The surface covered by the binder was a stretch of β-strands, rich in aromatic and aliphatic side chains and bordered by loops carrying acidic residues. It belonged to a DUF2490 domain-containing protein from Cytophagia, and a 64-residue minibinder lay across it with two helices. Every structure and every effect on binding described here came from computer prediction, not from measurement.

Target sequence: MKTRILYPFFLILLIISVKDLKSQSVFQTWPTIDVQGDVFDDIEIKFEYRNKYDNTSKESKQGRIDLGFAYKLKKLKIGLYYREIYNLKNDQRVSEFRPHLDITYKLNENMKIRLRNEYRIKELNDDVFRYRLRYSYALKIFENYNPFIQNEIFFSESQFARNRIIFGINIKFNDSPFVLKPSYILESNREVSGENITWFRKNIFVLSLSIKIN

Starting binder: SDDDDDVDRFIRFLRSGQSSAEEIARSISGDSRRARRERLKAEVTADMFGLLADIIEEDEREDQ

A model of the two together, with the target as the first chain:
Amino acid sequence: MKTRILYPFFLILLIISVKDLKSQSVFQTWPTIDVQGDVFDDIEIKFEYRNKYDNTSKESKQGRIDLGFAYKLKKLKIGLYYREIYNLKNDQRVSEFRPHLDITYKLNENMKIRLRNEYRIKELNDDVFRYRLRYSYALKIFENYNPFIQNEIFFSESQFARNRIIFGINIKFNDSPFVLKPSYILESNREVSGENITWFRKNIFVLSLSIKIN
Amino acid sequence: SDDDDDVDRFIRFLRSGQSSAEEIARSISGDSRRARRERLKAEVTADMFGLLADIIEEDEREDQ
């Protein structure tokens, strides 16, 4: 796939997402910290903690921990990750274990595609298999500021379930392992109630601090 | 010892993790929903370690 055809496609996805702004919406803030780096030349380790705070209801909805390893094969990266999720609601903790396999292909220095296969093992409900396809574009024109745009499409039980448009900036600090990553997510979610299918919007501000080891 | 030794050690680490997770799965007894869930978590963990080790070993074999 040539990069020139991806720019118009990406712009069309952005336009479609903006036109869906009149839906009912929820606003959330996701403070996030991750630690990542190469243990060996071809092997990466990653740890992440994320909290999902709902600004509309003024309470934390979820805590989440990821841990995993990836193997690098030139343009291909294959990662296996452990994810534990705790939903915090009214003194009740409900957990979910969500192992996932990531296959990432680097199209070029600015563009990559990631397939994520998730097996969701829930405490109170049946297990669910889900896969997600993410397209990423990052601008690397500025030394300490790297804007990026991503689109991610979710499929659950062979049905289109969720779409995310993500845009943000990686902010690097000279002579530092720290990268600050503010981003914003426009998330459209499919909901089924009886025979009715509706779509609702979550508007999410992500503030991520990333720490590179080595 | 060089890059091949490091990859071999990582494969052994993955196989050790696989074996440990399999042992944990076998040690969980009972038919309660909680017990089945914890057993499944251990089994999936073992499969993930095994899968990654398999992929790396296959890649090394192709380099020979």
């Amino acid at each position: 796939m040539k990069t020139r055809i991806l720019y118009p496609f990406f712009l069309i996805l952005l336009i479609i997402s903006v036109k869906d702004l009149k839906s009912q919406s929820v606003f959330q803030t996701w403070p996030t910290i991750d630690v990542q780096g190469d243990v060996f030349d071809d092997i990466e380790i990653k740890f992440e903690y994320r909290n999902k705070y709902d600004n509309t209801s003024k309470e934390s909805k979820q805590g989440r921990i990821d841990l995993g390893f990836a193997y690098k094969l030139k343009k291909l990266k294959i990662g296996l990750y452990y994810r534990e999720i705790y939903n915090l609601k009214n003194d009740q903790r409900v957990s979910e274990f969500r192992p996932h396999l990531d296959i990432t292909y680097k199209l070029n220095e600015n563009m990559k595609i990631r397939l994520r296969n998730e097996y969701r093992i829930k405490e109170l409900n049946d297990d669910v298999f889900r896969y997600r396809l993410r397209y990423s574009y990052a601008l690397k024109i500025f030394e300490n500021y790297n804007p990026f745009i991503q689109n991610e499409i979710f499929f659950s039980e062979s049905q289109f379930a969720r779409n995310r448009i993500i845009f943000g900036i990686n902010i690097k600090f000279n002579d530092s392992p720290f990268v600050l990553k503010p981003s914003y997510i426009l998330e459209s979610n499919r909901e089924v109630s009886g025979e009715n299918i509706t779509w609702f919007r979550k508007n999410i501000f992500v503030l991520s601090l990333s720490i590179k080891i080595n | 010892s060089d890059d091949d030794d490091d990859v071999d050690r990582f494969i052994r680490f993955l196989r050790s993790g696989q074996s440990s997770a399999e042992e944990i799965a076998r040690s969980i007894s009972g038919d309660s929903r909680r017990a089945r869930r914890e057993r499944l978590k251990a089994e999936v963990t073992a499969d993930m370690f095994g899968l990654l080790a398999d992929i790396i070993e296959e890649d090394e074999r192709e380099d020979q």

Substitutions always refer to the binder. Each mutant was built on, and compared with, the best design so far, called the working design.

D6N+L51I+I56V was predicted to bind better than the start and became the working design. Binder residue 6, in the first helix, still lay against target F40. In the second helix, residue 51 still grazed target L101 and residue 56 still met target Y71. These unchanged contacts did not explain the gain, although shedding a negative charge near an acidic target loop may have helped.

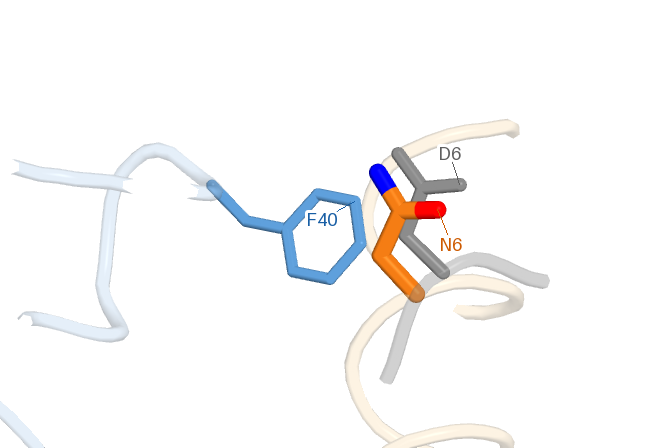
D6N beside target F40, with the old side chain in gray, the new one in orange and target residues in blue. Only one of the repeated predictions is pictured each time, with dashes for its possible hydrogen bonds; the text follows the consensus of the predictions, so the two can differ.

F10L+K41F brought a large predicted loss and was dropped. Binder F10 had nestled among target I43, F69 and Y71, while binder K41 had rested on target F97 and I121. The mutant could not be placed reliably on the target, so either the smaller side chain at 10 or the rigid ring at 41 could have been responsible.

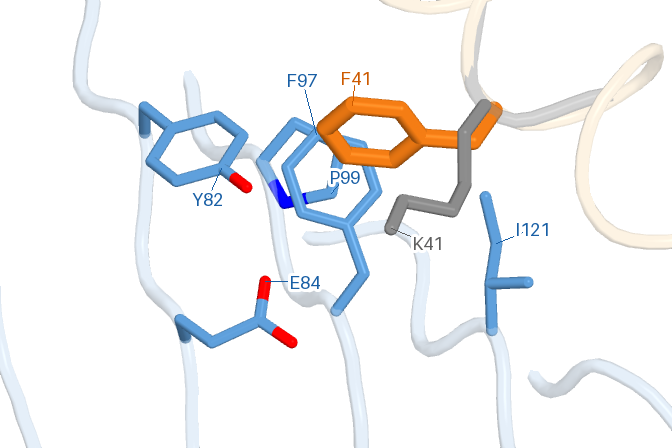
K41F, laid onto the earlier pose, with target Y82, E84, F97, P99 and I121.

F13L+L40Y was predicted to bind much worse and was not kept. Binder F13 had leaned on target F69, and binder L40 on target Y119 and I121. No convincing complex emerged, leaving open whether losing a ring from the first helix or adding one to the second mattered more.

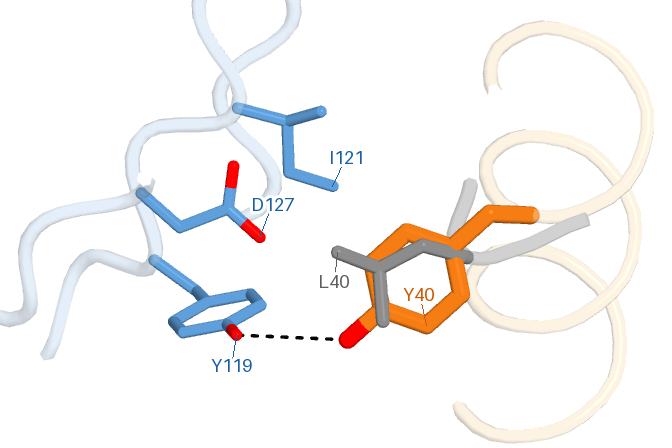
L40Y with target Y119, I121 and D127.

D3R+D4Q+A21N+F49L was predicted to be beneficial and was carried forward. Binder D3 had sat near the like charge of target D41, whereas arginine formed a salt bridge with target D42 and a hydrogen bond to target Y71. Leucine at 49 kept the contact with target L80 and added target F69, which binder L14 and L52 now reached too. Positions 4 and 21 had no lasting target contact. Better charge matching and closer nonpolar packing were both plausible contributors.

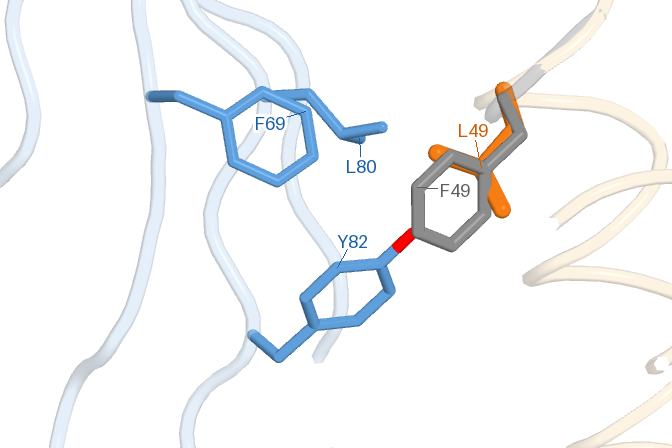
F49L with target F69, L80 and Y82.

L40T was predicted to be neutral, so the working design kept its leucine. Threonine still touched target Y119 and I121, though binder M48 lost contact with target L101. A small, partly polar side chain apparently sufficed here.

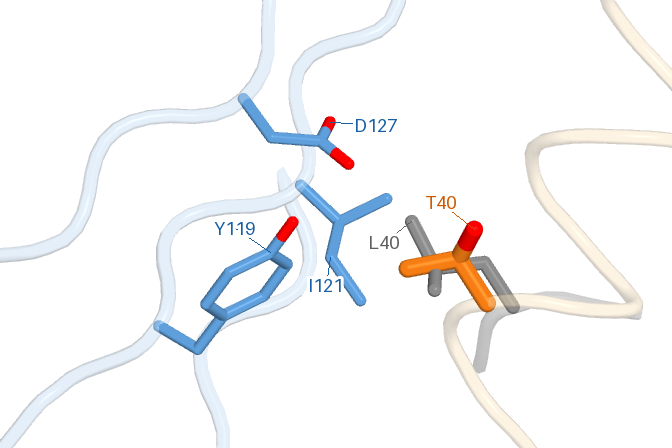
L40T with target Y119, I121 and D127.

D2R+V7N+I11L gave a predicted gain and became the working design. Binder V7 had only brushed target Y71, but asparagine hydrogen-bonded to target D42, while binder R3 gave up its bond to target Y71. Positions 2 and 11 stayed out of steady contact. The new hydrogen bond and a more positive helix end may both have suited this acidic edge.

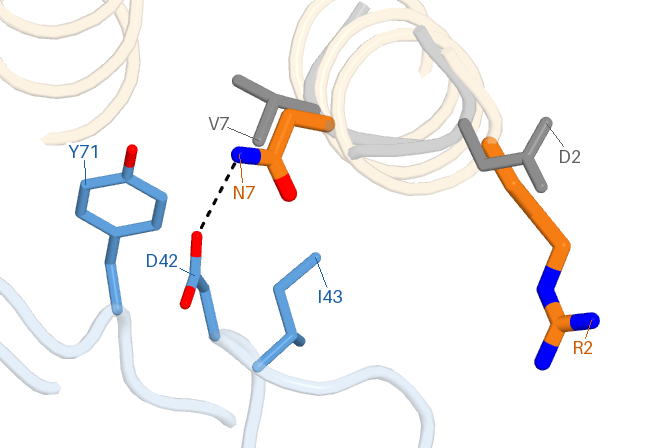
V7N and D2R with target D42, I43 and Y71.

F13L+R33F+L40F was predicted to be strongly deleterious and was discarded. Leucine at 13 no longer reached target F69. Phenylalanine at 33 lay against target E123, in a loop that arginine had only skimmed, and phenylalanine at 40 kept leucine's partners, target Y119, I121 and D127. Both mutants containing F13L had fared badly, but both also put a ring at 40, so the cause remained unresolved.

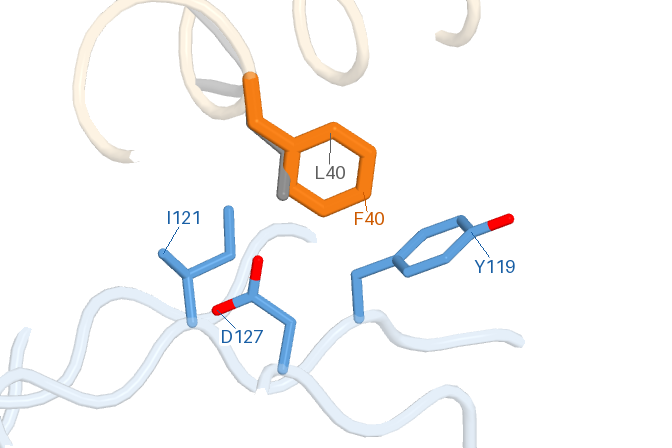
L40F with target Y119, I121 and D127.

N6H+R37Y+I55D was predicted to bind far worse and was set aside. Binder N6, R37 and I55 had contacted target F40, target I121 and E123, and target I78, respectively. The mutant had no dependable binding position to inspect. Burying aspartate against isoleucine would be costly, as might removing a positive charge near a glutamate.

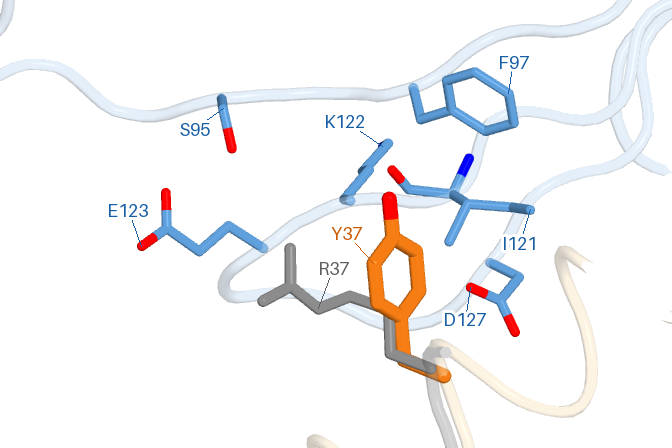
R37Y, laid onto the earlier pose, with target S95, F97, I121, K122, E123 and D127.

L40T+T45L was predicted to bind better, and both substitutions were kept. Threonine at 40 retained target Y119 and I121 but not D127, and residue 45 traded target Y82 for P99, a good nonpolar partner for leucine. Binder R37 gained hydrogen bonds to the backbone of target S95 and I121 and contact with target F97, while binder K41 left target I121. Since L40T alone had been neutral, T45L probably mattered, although that comparison came from an earlier background.

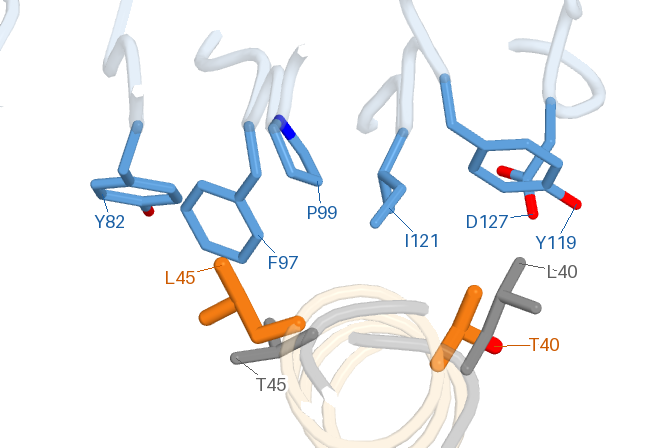
L40T and T45L with target Y82, F97, P99, Y119, I121 and D127.

N6V+R33I+V44Y+L45E produced a large predicted loss and was not adopted. Valine at 6 still met target F40. Tyrosine at 44 kept target P99 and Y119, reached E118 and F129, and hydrogen-bonded to N117. However, isoleucine at 33 lost arginine's bond to the backbone of target N125, glutamate at 45 only grazed target Y82, F97 and P99, and binder R37 let go of target S95 and F97. The added contacts apparently could not offset these losses or a charge facing nonpolar residues.

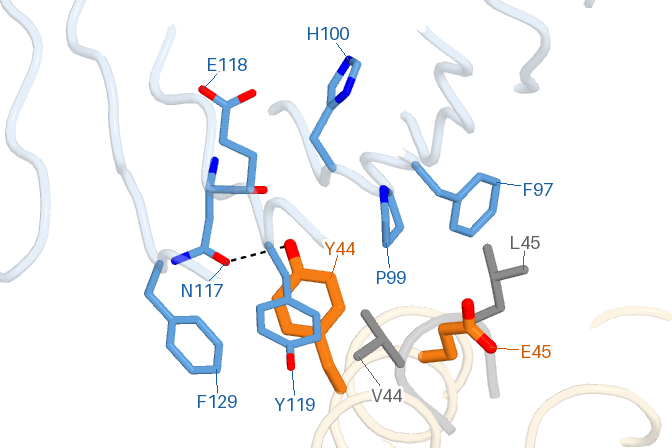
V44Y and L45E with target F97, P99, H100, N117, E118, Y119 and F129.

K41F+I55P was predicted to be highly deleterious and was dropped. Binder K41 had lain along target Y82 and F97, and binder I55 against target I78. No trustworthy complex was obtained. Proline lacks the backbone NH that a helix needs and may have distorted this one, though K41F had also appeared in an earlier predicted loss.

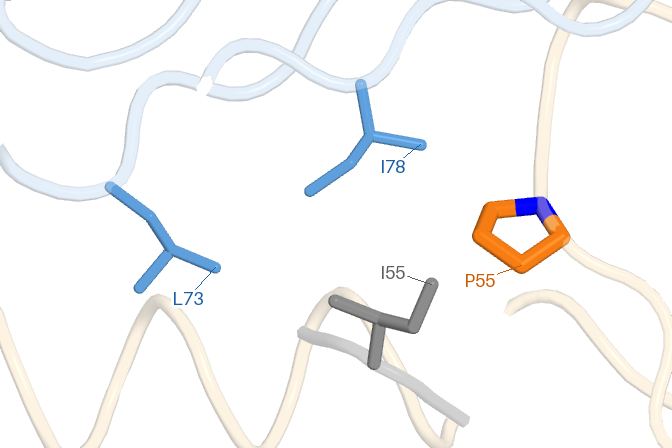
I55P, laid onto the earlier pose, with target L73 and I78.

F10K+E38T+L52H+D59Q was predicted to bind much worse, leaving the working design unchanged. Binder F10 and L52 had together covered target I43, F69, Y71 and I78. Binder D59 had hydrogen-bonded to target Y71 and touched L73, while binder E38 had hardly met target F97. The mutant's placement was uncertain, but putting polar side chains into the hydrophobic patch was a likely cost.

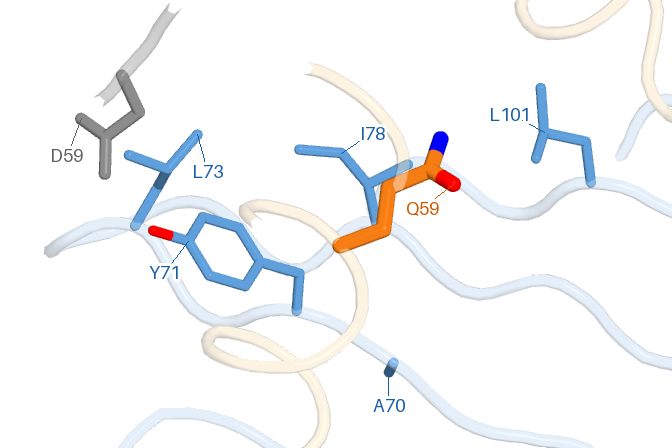
D59Q, laid onto the earlier pose, with target A70, Y71, L73, I78 and L101.

T40E+K41Q caused a large predicted loss and was rejected. Glutamate at 40 hydrogen-bonded to target Y119, but lost target I121 and approached the negative charge of target D127. Glutamine at 41 kept lysine's partners and added a hydrogen bond to target Y82. Meanwhile, binder R37 lost its bonds to the backbone of target I121 and K122. Repulsion and a loosened arginine probably outweighed the new hydrogen bonds.

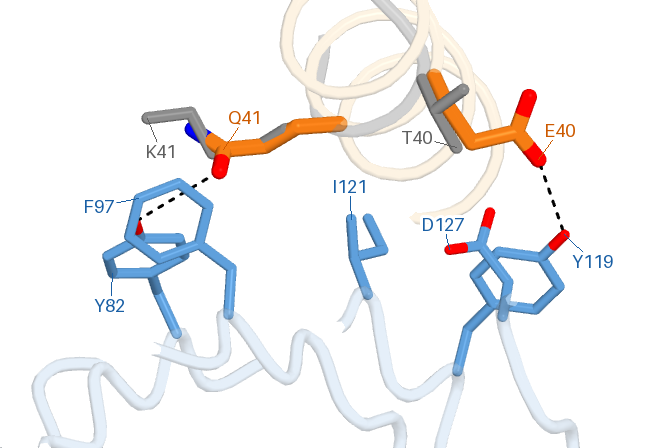
T40E and K41Q with target Y82, F97, Y119, I121 and D127.

N6Q+L14Y+D59E was predicted to be strongly deleterious and was not retained. Binder N6 had contacted target F40, binder L14 target F69, and binder D59 target Y71 and L73. All the replacements were larger and may have crowded the interface, but without a reliable complex that remained conjecture.

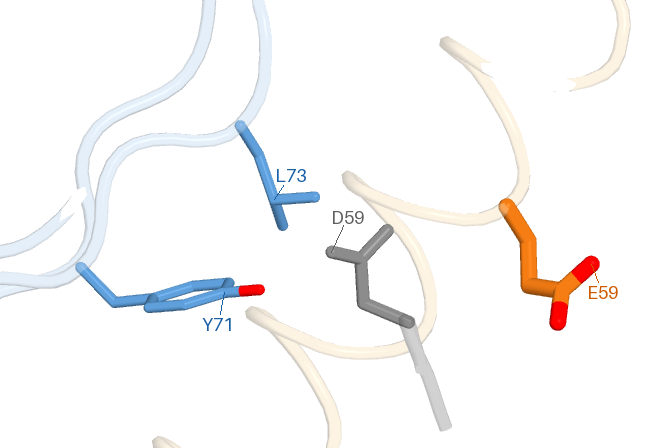
D59E, laid onto the earlier pose, with target Y71 and L73.

V44T left predicted binding essentially unchanged, and valine stayed. Threonine remained against target P99 but no longer touched target Y119. Its close resemblance to valine in size and branching may explain why the hydroxyl was tolerated.

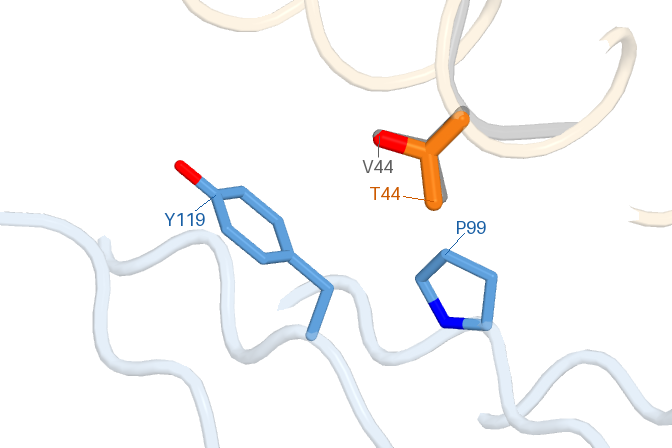
V44T with target P99 and Y119.

E60L was predicted to be beneficial and joined the working design. Neither side chain at this position, late in the second helix, made steady contact with the target, although binder N7 newly settled against target Y71. The effect was presumably indirect, perhaps through the binder's own packing or its reduced negative charge.

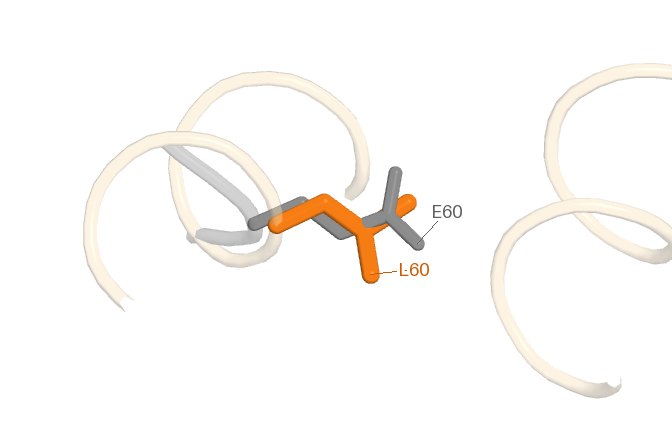
E60L, with no target residue close enough to be drawn.

F10I+R37Y was predicted to bind far worse and was discarded. Isoleucine at 10 lost the contacts with target I43, F69 and Y71. Tyrosine at 37 remained in contact with the target, but replaced arginine's hydrogen bonds to target S95, I121 and K122 with a bond to the backbone of target E96. The binder shifted, and its R3, N6 and N7 lost their hold on target D42 and F40. Both helices thus seemed to lose an anchor.

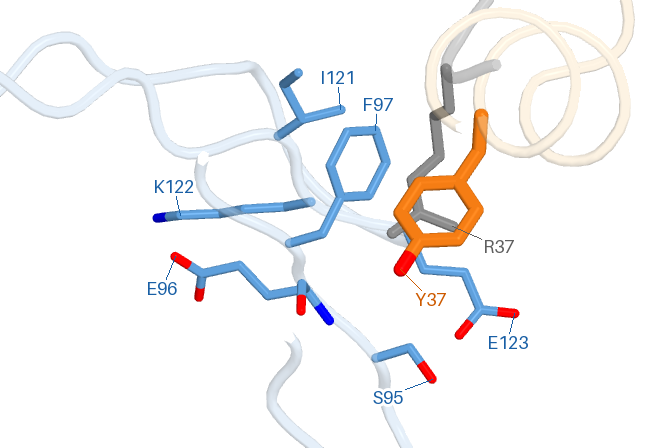
R37Y with target S95, E96, F97, I121, K122 and E123.

N6P+E38K+V44A+L49K gave a large predicted loss and was not kept. Binder N6 had met target F40, and binder E38 had skimmed target F97. Binder V44 had covered target P99 and Y119, and binder L49 target F69 and L80. No well-defined complex resulted. A helix-disrupting proline, a gap left by alanine and a buried lysine were all possible causes.

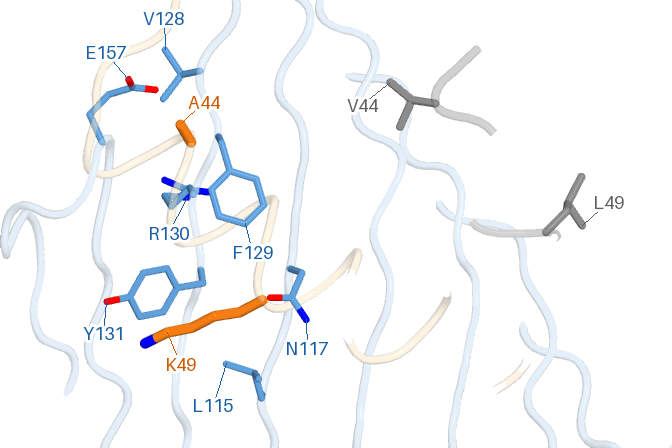
L49K and V44A, laid onto the earlier pose, with target L115, N117, V128, F129, R130, Y131 and E157.

The best design overall was the one completed by E60L, and it was predicted to bind far better than the start, with a confidently modelled interface. It carried D2R+D3R+D4Q+D6N+V7N+I11L+A21N+L40T+T45L+F49L+L51I+I56V+E60L.

Final binder: SRRQDNNDRFLRFLRSGQSSNEEIARSISGDSRRARRERTKAEVLADMLGILADIVEEDLREDQ

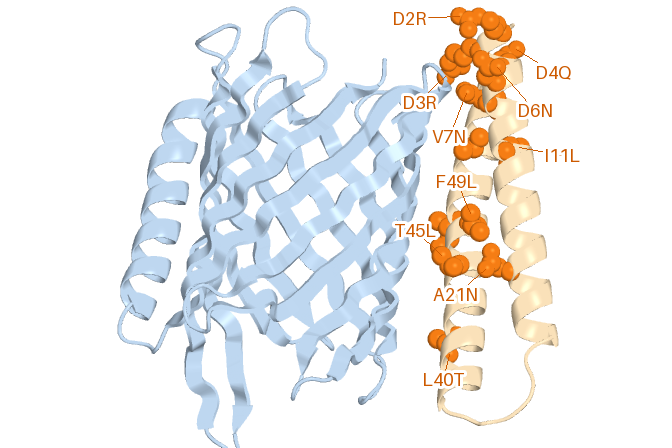
The whole final complex, with the target in pale blue, the binder in pale orange and side chains differing from the start as orange spheres.

Taken together, the predictions favored a hydrophobic center with matched polar edges. On the first helix, binder F10, F13 and L14 gathered around target F69, and every mutant that replaced either phenylalanine was predicted to bind much worse, though always alongside other substitutions. On the second helix, nonpolar side chains at 44, 45, 48, 49, 51, 52, 55 and 56 covered target P99, L80, L101, F69, I78 and Y71. Position 40 accepted leucine or threonine, and position 44 valine or threonine.

At the edges, the predictions favored arginine at 3 and asparagine at 7 facing target D42, and arginines at 33 and 37 donating hydrogen bonds to the target backbone, with R37 tying together target S95, I121 and K122. They also favored keeping binder K41 along target Y82 and F97, and binder D59 bonded to target Y71. They argued against acidic side chains near the target's acidic loops, charges in the hydrophobic center, prolines within the helices and aromatic rings at 37, 40, 41 or 44, although these warnings all rested on mutants with several substitutions.